# Sixteen Mutants on a DinB Surface: Learning What the Site Wants

Target, a DinB superfamily protein from bacteria: MSLSHLDQLFQQILEGWDIPTPQGLLRIKQEDAAKQLTTHPYSALKNLAHAVFWQDLWLGQLAGQPRPPSQFVWQNDFRDPDPSEWPTLRRRFVEGLQEARRYCQADPPAFGCDSEEKAVDLLLRIAIHASYHMGQLNLLKRALRASHSGTSGDDEAE
Starting binder, an 86-residue minibinder: SDAVFDDPEGVLADDLAHMARLMRRKGASPEESARTLAEVRSEYLALYARARREAGGGAADTTKVSDILDIFMERRFERLKRRLAQ

A model of the two together, with the target as the first chain:
């Protein structure tokens, strides 16, 4: 996998070639993002906080930061974020993908980690994990919309 | 906070920019692209105006107006992608 192929991969995600753009997908009101639907394991807010946590962790490693201790990962993975964080989490998710793409575009390469092979691995993890959670968030967004127009059966998590 | 729902023209501008990039990537002519973007813009603004009138101007229905516009744009993107897929 070359850096130019990874650049195109991040471009496809950010521009929404075959899937929704992350910006459009994340157009969910803050109060809805915090809702826990009984048919889903996590709110959109908790889901996005998890996605941003791993994105930031892998971007940190790309920049040369050591992986955090296992205890820190355990404490912050699937944390319960404050609903007021929703606008910031949306922005950071998109900005993190743009930052990952900039690593693919740098000439000469500007990785802080030990090798290009390590950097490619981290960039692949960022792309795969982001796309996976975008799929989950897309389904959550559709369920939340159904709860707006639905009857009493769609407000179970409240 | 949730300013994205308070600026429907900003949302429209962002989505039209994404559509333009998609059409260019898939080889649409500049003429076809301009026509498509003008149609989407007109349809979106008309839908927004109608949805606001039917909501009665109350703040309680802003979620429904937002959903209507969001669903329209998703369907419009899907229709565009199907056409471009040949």
């Amino acid at each position: 996998m070359s850096l130019s192929h990874l650049d195109q991969l991040f471009q496809q995600i950010l521009e929404g070639w075959d899937i929704p753009t992350p910006q459009g997908l994340l157009r969910i009101k803050q109060e809805d993002a915090a809702k826990q639907l009984t048919t889903h394991p996590y709110s959109a807010l908790k889901n996005l906080a998890h996605a941003v946590f791993w994105q930031d962790l892998w971007l940190g490693q790309l920049a040369g930061q050591p992986r955090p201790p296992s205890q820190f990962v355990w404490q912050n993975d699937f944390r319960d974020p404050d609903p007021s964080e929703w606008p910031t989490l949306r922005r950071r998710f998109v900005e993190g993908l743009q930052e990952a793409r900039r690593y693919c575009q740098a000439d000469p390469p500007a990785f802080g980690c030990d090798s290009e092979e390590k950097a490619v691995d981290l960039l692949l993890r960022i792309a795969i994990h982001a796309s996976y959670h975008m799929g989950q968030l897309n389904l959550l967004k559709r369920a939340l919309r159904a709860s707006h127009s639905g009857t009493s059966g769609d407000d179970e998590a409240e | 906070s949730d300013a994205v729902f308070d600026d429907p023209e900003g949302v429209l501008a962002d989505d039209l920019a994404h559509m333009a990039r998609l059409m260019r990537r898939k080889g649409a002519s500049p003429e076809e692209s301009a026509r498509t973007l003008a149609e989407v813009r007109s349809e979106y603004l008309a839908l927004y105006a109608r949805a606001r009138r039917e909501a009665g101007g109350g703040a309680a229905d802003t979620t429904k107006v937002s959903d209507i516009l969001d669903i329209f744009m998703e369907r419009r993107f899907e229709r565009l992608k199907r056409r471009l897929a040949q």

The structures and binding effects here are all computed inferences, not laboratory observations.

The site combines target helices and loops. It is rich in positive charge (Arg27, Arg90, Arg91, Lys141, Arg145), with Trp17 offering an aromatic surface and Glu15 a lone acid nearby. The binder meets it with an N-terminal loop, helix 1 and helix 3. In the starting model, the loop's Asp2 pairs with Arg90 and Phe5 lies along Arg27, Ile28 and Lys29. On helix 1, Asp15 pairs with Arg27, Leu22 covers Trp17 and Arg25 pairs with Glu15. On helix 3, Asp70 and Glu74 both reach Lys141 and Arg145. Each mutant below is compared with the parent sequence, meaning the best design so far.

## F5W + D15S

Problem: Phe5, in the loop, packs against Arg27, Ile28 and Lys29, while Asp15, on helix 1, forms a salt bridge with Arg27. In a hypothetical where the parent sequence acquires F5W + D15S, which direction would binding move?

Solution: Downward, most likely, and by a wide margin. The mutant has no trustworthy predicted placement, so its new contacts can't be read. Serine has no charge to offer Arg27, which may be part of the cost; the tryptophan's share is unknown. The parent sequence stays.

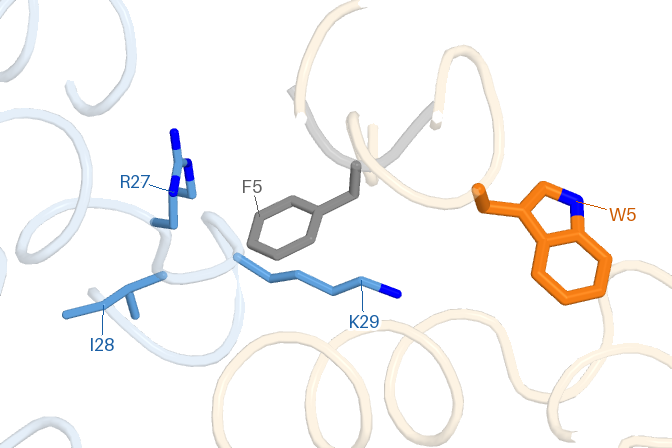
Close-up of F5W, with the old side chain in gray, the new one in orange and the target's Arg27, Ile28 and Lys29 in blue. Each close-up shows one of several predicted models, with close polar atoms joined by dashes; the text counts only contacts that most of the models share.

## F5Y + K81R

Problem: Phe5 has the loop contacts just described. Lys81, near the end of helix 3, hydrogen-bonds to the backbone of Gly16 and packs on Trp17. Does F5Y + K81R cost us anything in binding to the target?

Solution: No real cost; predicted binding holds about level. Tyr5 loses steady contact, but Arg81 hydrogen-bonds to the backbone of Gly16, Trp17 and Ile19 and lies against Asp18. Arginine keeps lysine's positive charge, so gains there may offset the loss at position 5. With no improvement, the parent sequence is unchanged.

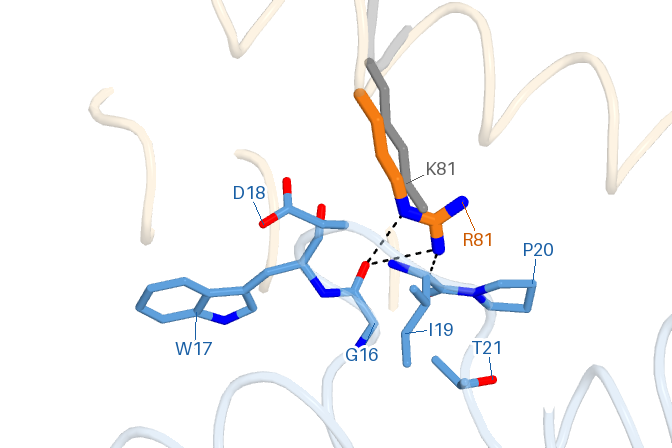
Close-up of K81R beside the target's Gly16, Trp17, Asp18, Ile19, Pro20 and Thr21.

## D14N + M23Q

Problem: Asp14 and Met23 both sit on helix 1, and neither has a steady contact with the target. Would D14N + M23Q likely compromise the hold of the binder on the target?

Solution: Unlikely; the predicted hold tightens by a large margin. Asn14 only grazes Gln23 and Arg27, and the binder's Gln23 touches nothing on the target. The changes appear elsewhere: Asp2 now pairs with Arg91, Val4 hydrogen-bonds to Arg27 through its backbone, and Phe5 moves onto the target's Gln23, giving up Ile28 and Lys29. Thr63 also loses its hydrogen bond to Lys29. Removing a negative charge and a greasy side chain may help indirectly, but the contacts don't settle how. Both replacements carry forward into a new parent sequence.

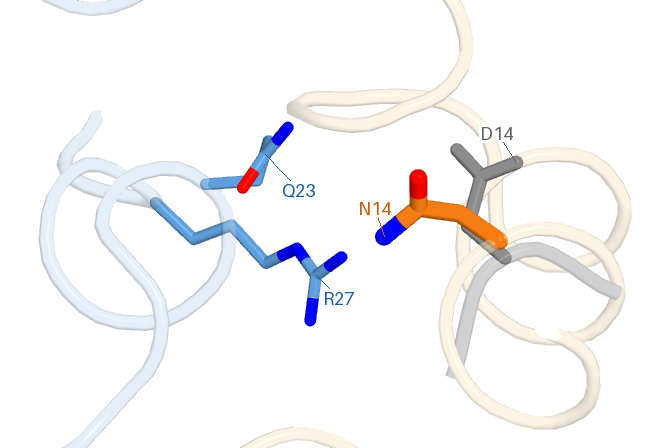
Close-up of D14N near the target's Gln23 and Arg27.

## D70L + I71M

Problem: These neighbors sit on helix 3. Asp70 forms salt bridges with Lys141 and Arg145, and Ile71 packs on Arg145. I wonder if you could help me understand the effect of D70L + I71M on how well the binder recognizes the target.

Solution: Predicted recognition suffers badly. No reliable placement emerges for either new side chain. Leucine can't answer two positive charges as aspartate does, which is a likely contributor, though methionine's part can't be separated. The parent sequence is kept.

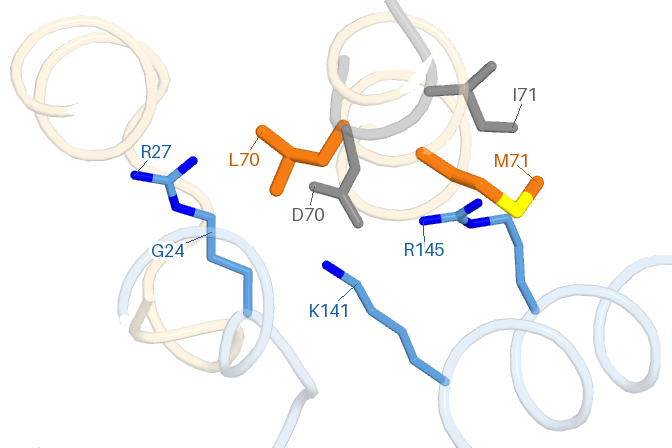
Close-up of D70L and I71M with the target's Gly24, Arg27, Lys141 and Arg145.

## L22W + D70E

Problem: Leu22, on helix 1, packs on Trp17; Asp70 holds its two salt bridges from helix 3. Could you please describe how the L22W + D70E mutant fares against the target compared with the parent sequence?

Solution: It fares far worse, by prediction. Glu70 keeps both salt bridges and adds one with Arg27, yet Trp22 merely grazes Trp17 and Asp18. Asp2 loses Arg91, Glu74 loses Lys141, and Lys81 loses the Gly16 backbone. Tryptophan's extra bulk may fit poorly at position 22, but the longer acid could also contribute. Neither replacement is kept.

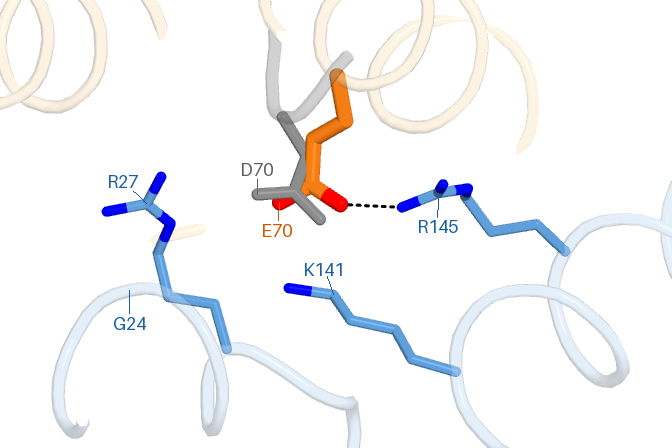
Close-up of D70E with the target's Gly24, Arg27, Lys141 and Arg145.

## D15S + L22F

Problem: Both residues are on helix 1, Asp15 paired with Arg27 and Leu22 resting on Trp17. If the parent sequence were to acquire D15S + L22F, which way would binding move?

Solution: Downward, most likely, and steeply. The model gives no dependable position for either side chain. Losing the charge opposite Arg27 is a plausible cost, and phenylalanine's larger ring may not suit leucine's place. The pair can't tell us which matters more, and the parent sequence remains.

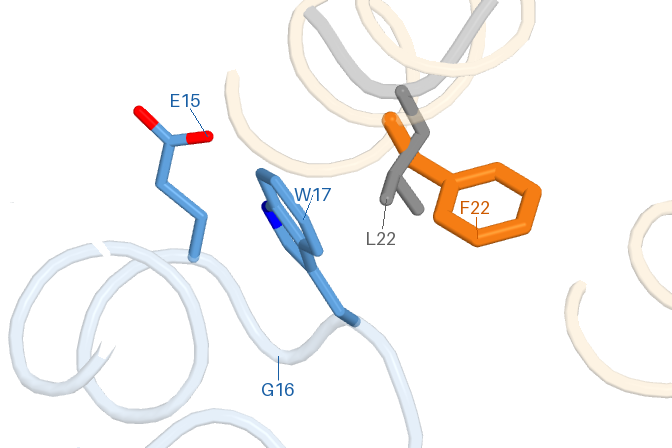
Close-up of L22F near the target's Glu15, Gly16 and Trp17.

## F5L + V11E

Problem: Phe5 now packs on Gln23, Leu26 and Arg90 of the target. Val11, at the start of helix 1, packs on Arg27. Does F5L + V11E cost us anything in binding?

Solution: Yes, a great deal of predicted binding is lost. Glu11 gains a salt bridge with Arg27, and Asp70 gains one too, but Leu5 finds no steady partner. The loop also gives up Asp2's pairing with Arg91, Val4's backbone hydrogen bond to Arg27 and Asp6's salt bridge with Arg90. One likely reading is that new charge pairs don't repay the loosened loop. The parent sequence stands.

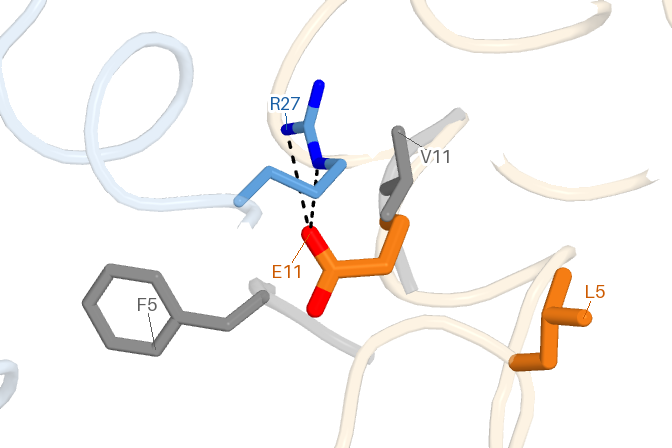
Close-up of F5L and V11E around the target's Arg27.

## D2Q + R21Q

Problem: Asp2, near the start of the loop, packs on and pairs with Arg91. Arg21, on helix 1, only brushes Glu15. Would D2Q + R21Q likely weaken the binder's hold on the target?

Solution: Yes, the predicted hold is severely compromised. Neither glutamine can be placed with confidence. Glutamine is polar but uncharged, so it can't replace aspartate's salt bridge with Arg91; that is a probable factor, not an isolated one. The parent sequence continues unchanged.

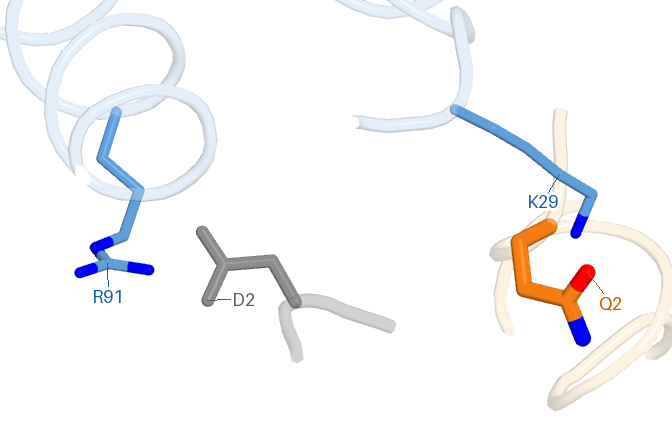
Close-up of D2Q with the target's Lys29 and Arg91.

## A28V + L45Q

Problem: Ala28 sits in the loop after helix 1, and Leu45 on helix 2. Neither has a steady contact with the target. How would A28V + L45Q affect the binder's recognition of the target?

Solution: Predicted recognition improves, plainly though not dramatically. Val28 and Gln45 still touch nothing on the target, so the contacts don't explain the gain. An effect on the binder itself is possible. Both replacements join the parent sequence.

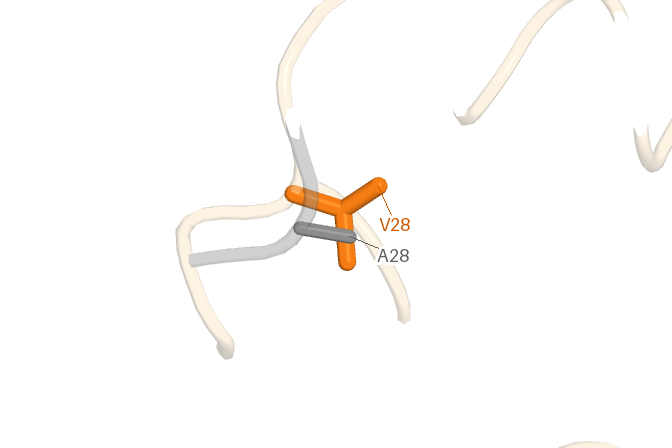
Close-up of A28V, with no target residue close enough to be drawn.

## D15N + R21S

Problem: On helix 1, Asp15 pairs with Arg27 and Arg21 brushes Glu15. Briefly, how does the D15N + R21S mutant compare with the parent sequence against the target?

Solution: It is predicted to fare far worse. Ser21 gains a hydrogen bond to Glu15 and Asp2 packs on Arg91, but Asn15 has no steady contact. Leu22 also comes off Trp17, and Lys81 loses the Ile19 backbone. Asparagine is close to aspartate in size, so the missing charge is the likelier problem at position 15. The parent sequence is retained.

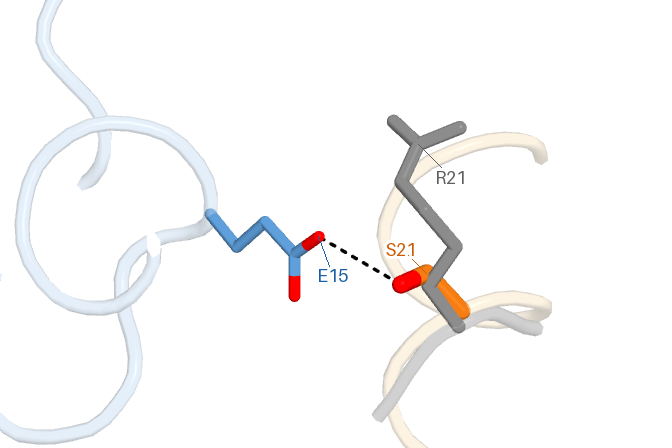
Close-up of R21S beside the target's Glu15.

## R21H + R25I

Problem: Arg21 brushes Glu15, while Arg25, one turn along helix 1, packs on Trp17. Suppose the parent sequence acquires R21H + R25I: does binding go up or down?

Solution: Down, most likely, though not drastically. His21 packs on Glu15 and hydrogen-bonds to it, and Ile25 still covers Trp17. Local contacts therefore look sound. Losing arginine's positive charge near Glu15 may matter, but the pair leaves that uncertain. These replacements are dropped.

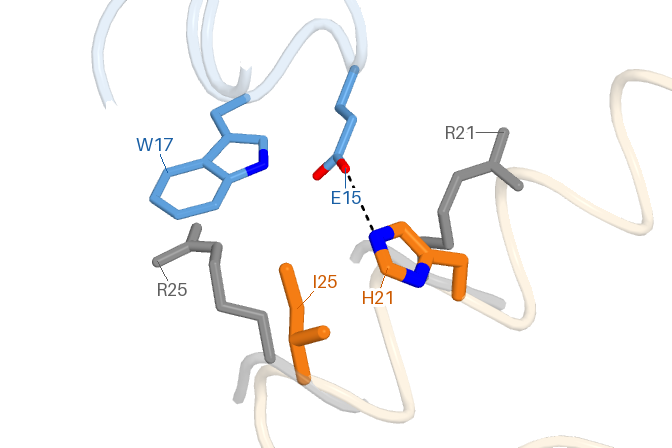
Close-up of R21H and R25I with the target's Glu15 and Trp17.

## D15S + I71D

Problem: Asp15 pairs with Arg27 from helix 1, and Ile71 packs on Arg145 from helix 3. Is there a binding cost to D15S + I71D?

Solution: Yes, predicted binding drops sharply. Ser15 makes no steady contact and Asp71 only skims Arg145. Asp2 packing on Arg91, Arg21 on Glu15 and a Lys81 hydrogen bond to the Trp17 backbone don't compensate. Losing charge at 15 and greasy surface at 71 are both plausible causes. The parent sequence holds its place.

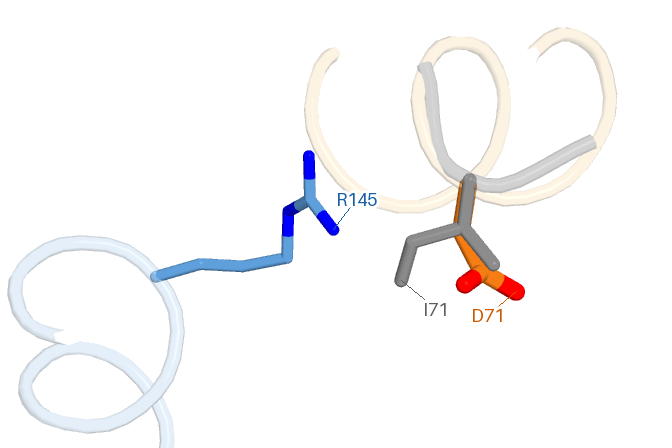
Close-up of I71D near the target's Arg145.

## L22S + E74L

Problem: Leu22 covers Trp17, and Glu74, on helix 3, forms salt bridges with Lys141 and Arg145. Would L22S + E74L be likely to undermine the binder's hold?

Solution: Yes, very likely, with a large predicted loss. The mutant's contacts can't be read reliably. The swap puts a small polar group by Trp17 and an uncharged one by Lys141 and Arg145, a probable mismatch at both places. Neither change is adopted.

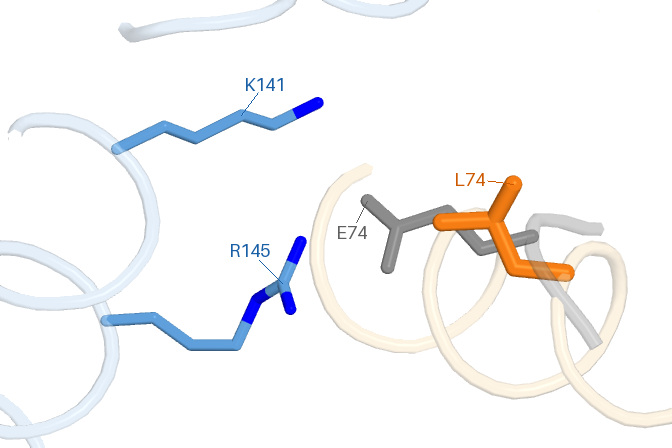
Close-up of E74L facing the target's Lys141 and Arg145.

## T63Q + I71E

Problem: Both residues are on helix 3, Thr63 packing on His148 and Ile71 on Arg145. What does T63Q + I71E do to the binder's recognition of the target?

Solution: Predicted recognition suffers heavily. Neither Gln63 nor Glu71 keeps a steady contact. An acid near Arg145 might sound attractive, but here the loss of isoleucine's packing seems to outweigh the charge. Gln63 may also contribute. The parent sequence is unaltered.

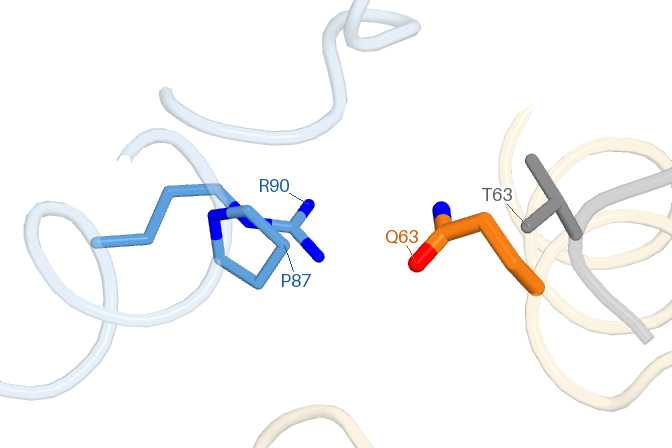
Close-up of T63Q, with the target's Pro87 and Arg90 drawn.

## R25Q + D67N

Problem: Arg25 packs on Trp17. Asp67, on helix 3, packs on Arg145 and hydrogen-bonds to His148. How does the R25Q + D67N mutant fare beside the parent sequence?

Solution: It fares worse by prediction, without collapsing. Gln25 still packs on Trp17 and Asn67 on Arg145, but the hydrogen bond to His148 is gone. Both replacements also remove a charge, which may add to the cost. The parent sequence stays in front.

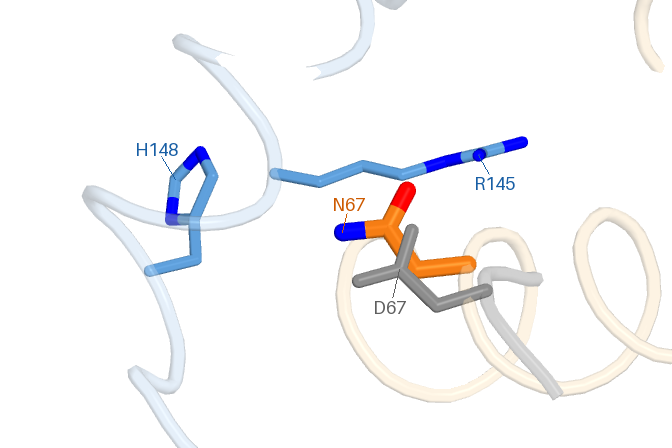
Close-up of D67N with the target's Arg145 and His148.

## V11I + L22I

Problem: On helix 1, Val11 packs on Arg27 and Leu22 on Trp17. With V11I + L22I added to the parent sequence, where would binding head?

Solution: Downward, most likely, and a long way. Ile11 keeps its packing on Arg27, but Ile22 leaves Trp17 and just grazes Glu15. His18 gains packing on Glu15, while Lys81 loses the Ile19 backbone. Isoleucine is as greasy as leucine, so side-chain shape is the likelier issue at position 22. The parent sequence is not replaced.

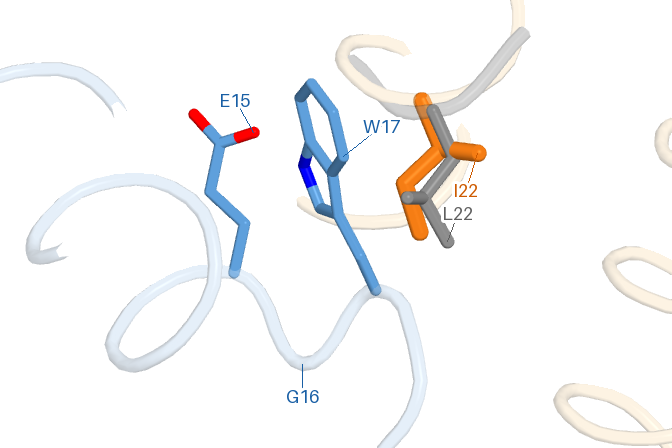
Close-up of L22I near the target's Glu15, Gly16 and Trp17.

## The best design

The overall best is the starting binder carrying D14N + M23Q + A28V + L45Q, predicted to bind far better than the start.

Final binder: SDAVFDDPEGVLANDLAHMARLQRRKGVSPEESARTLAEVRSEYQALYARARREAGGGAADTTKVSDILDIFMERRFERLKRRLAQ

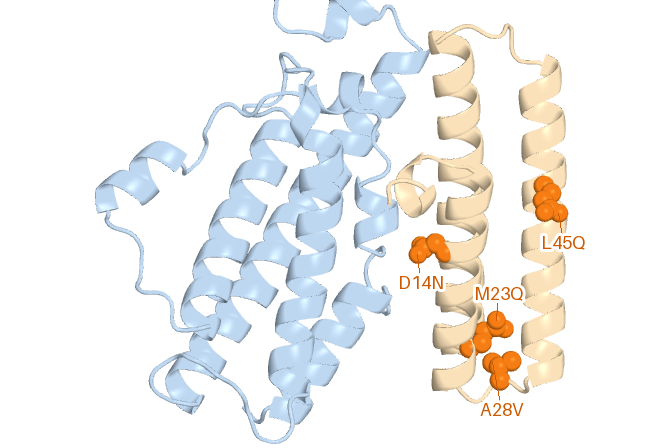
The whole final complex, with the target in pale blue, the binder in pale orange and the changed side chains as orange spheres.

## What this target wants from a binder

The predictions favor acids facing the target's positive patches: Asp15 toward Arg27, Asp70 and Glu74 toward Lys141 and Arg145, and Asp2 toward Arg91. Every mutant that removes one of these acids is predicted far worse, though always alongside a second replacement. Charge isn't the whole story, since the mutant with Glu70 fails too.

Position 22 favors leucine over Trp17; mutants with tryptophan, phenylalanine, serine or isoleucine there all fall far behind. Position 71 favors isoleucine on Arg145, and acids look like poor substitutes. Arg25 and Asp67 seem worth keeping, with smaller and less certain penalties. Position 81 wants a positive side chain that reaches the loop backbone, and lysine or arginine may both serve. At position 5, phenylalanine is the safe choice, but tyrosine may be tolerated.

The predicted gains come from positions with little or no target contact: 14, 23, 28 and 45. The predictions therefore favor leaving the main contacts alone and exploring around them, while avoiding trades of a settled contact for a new charge pair.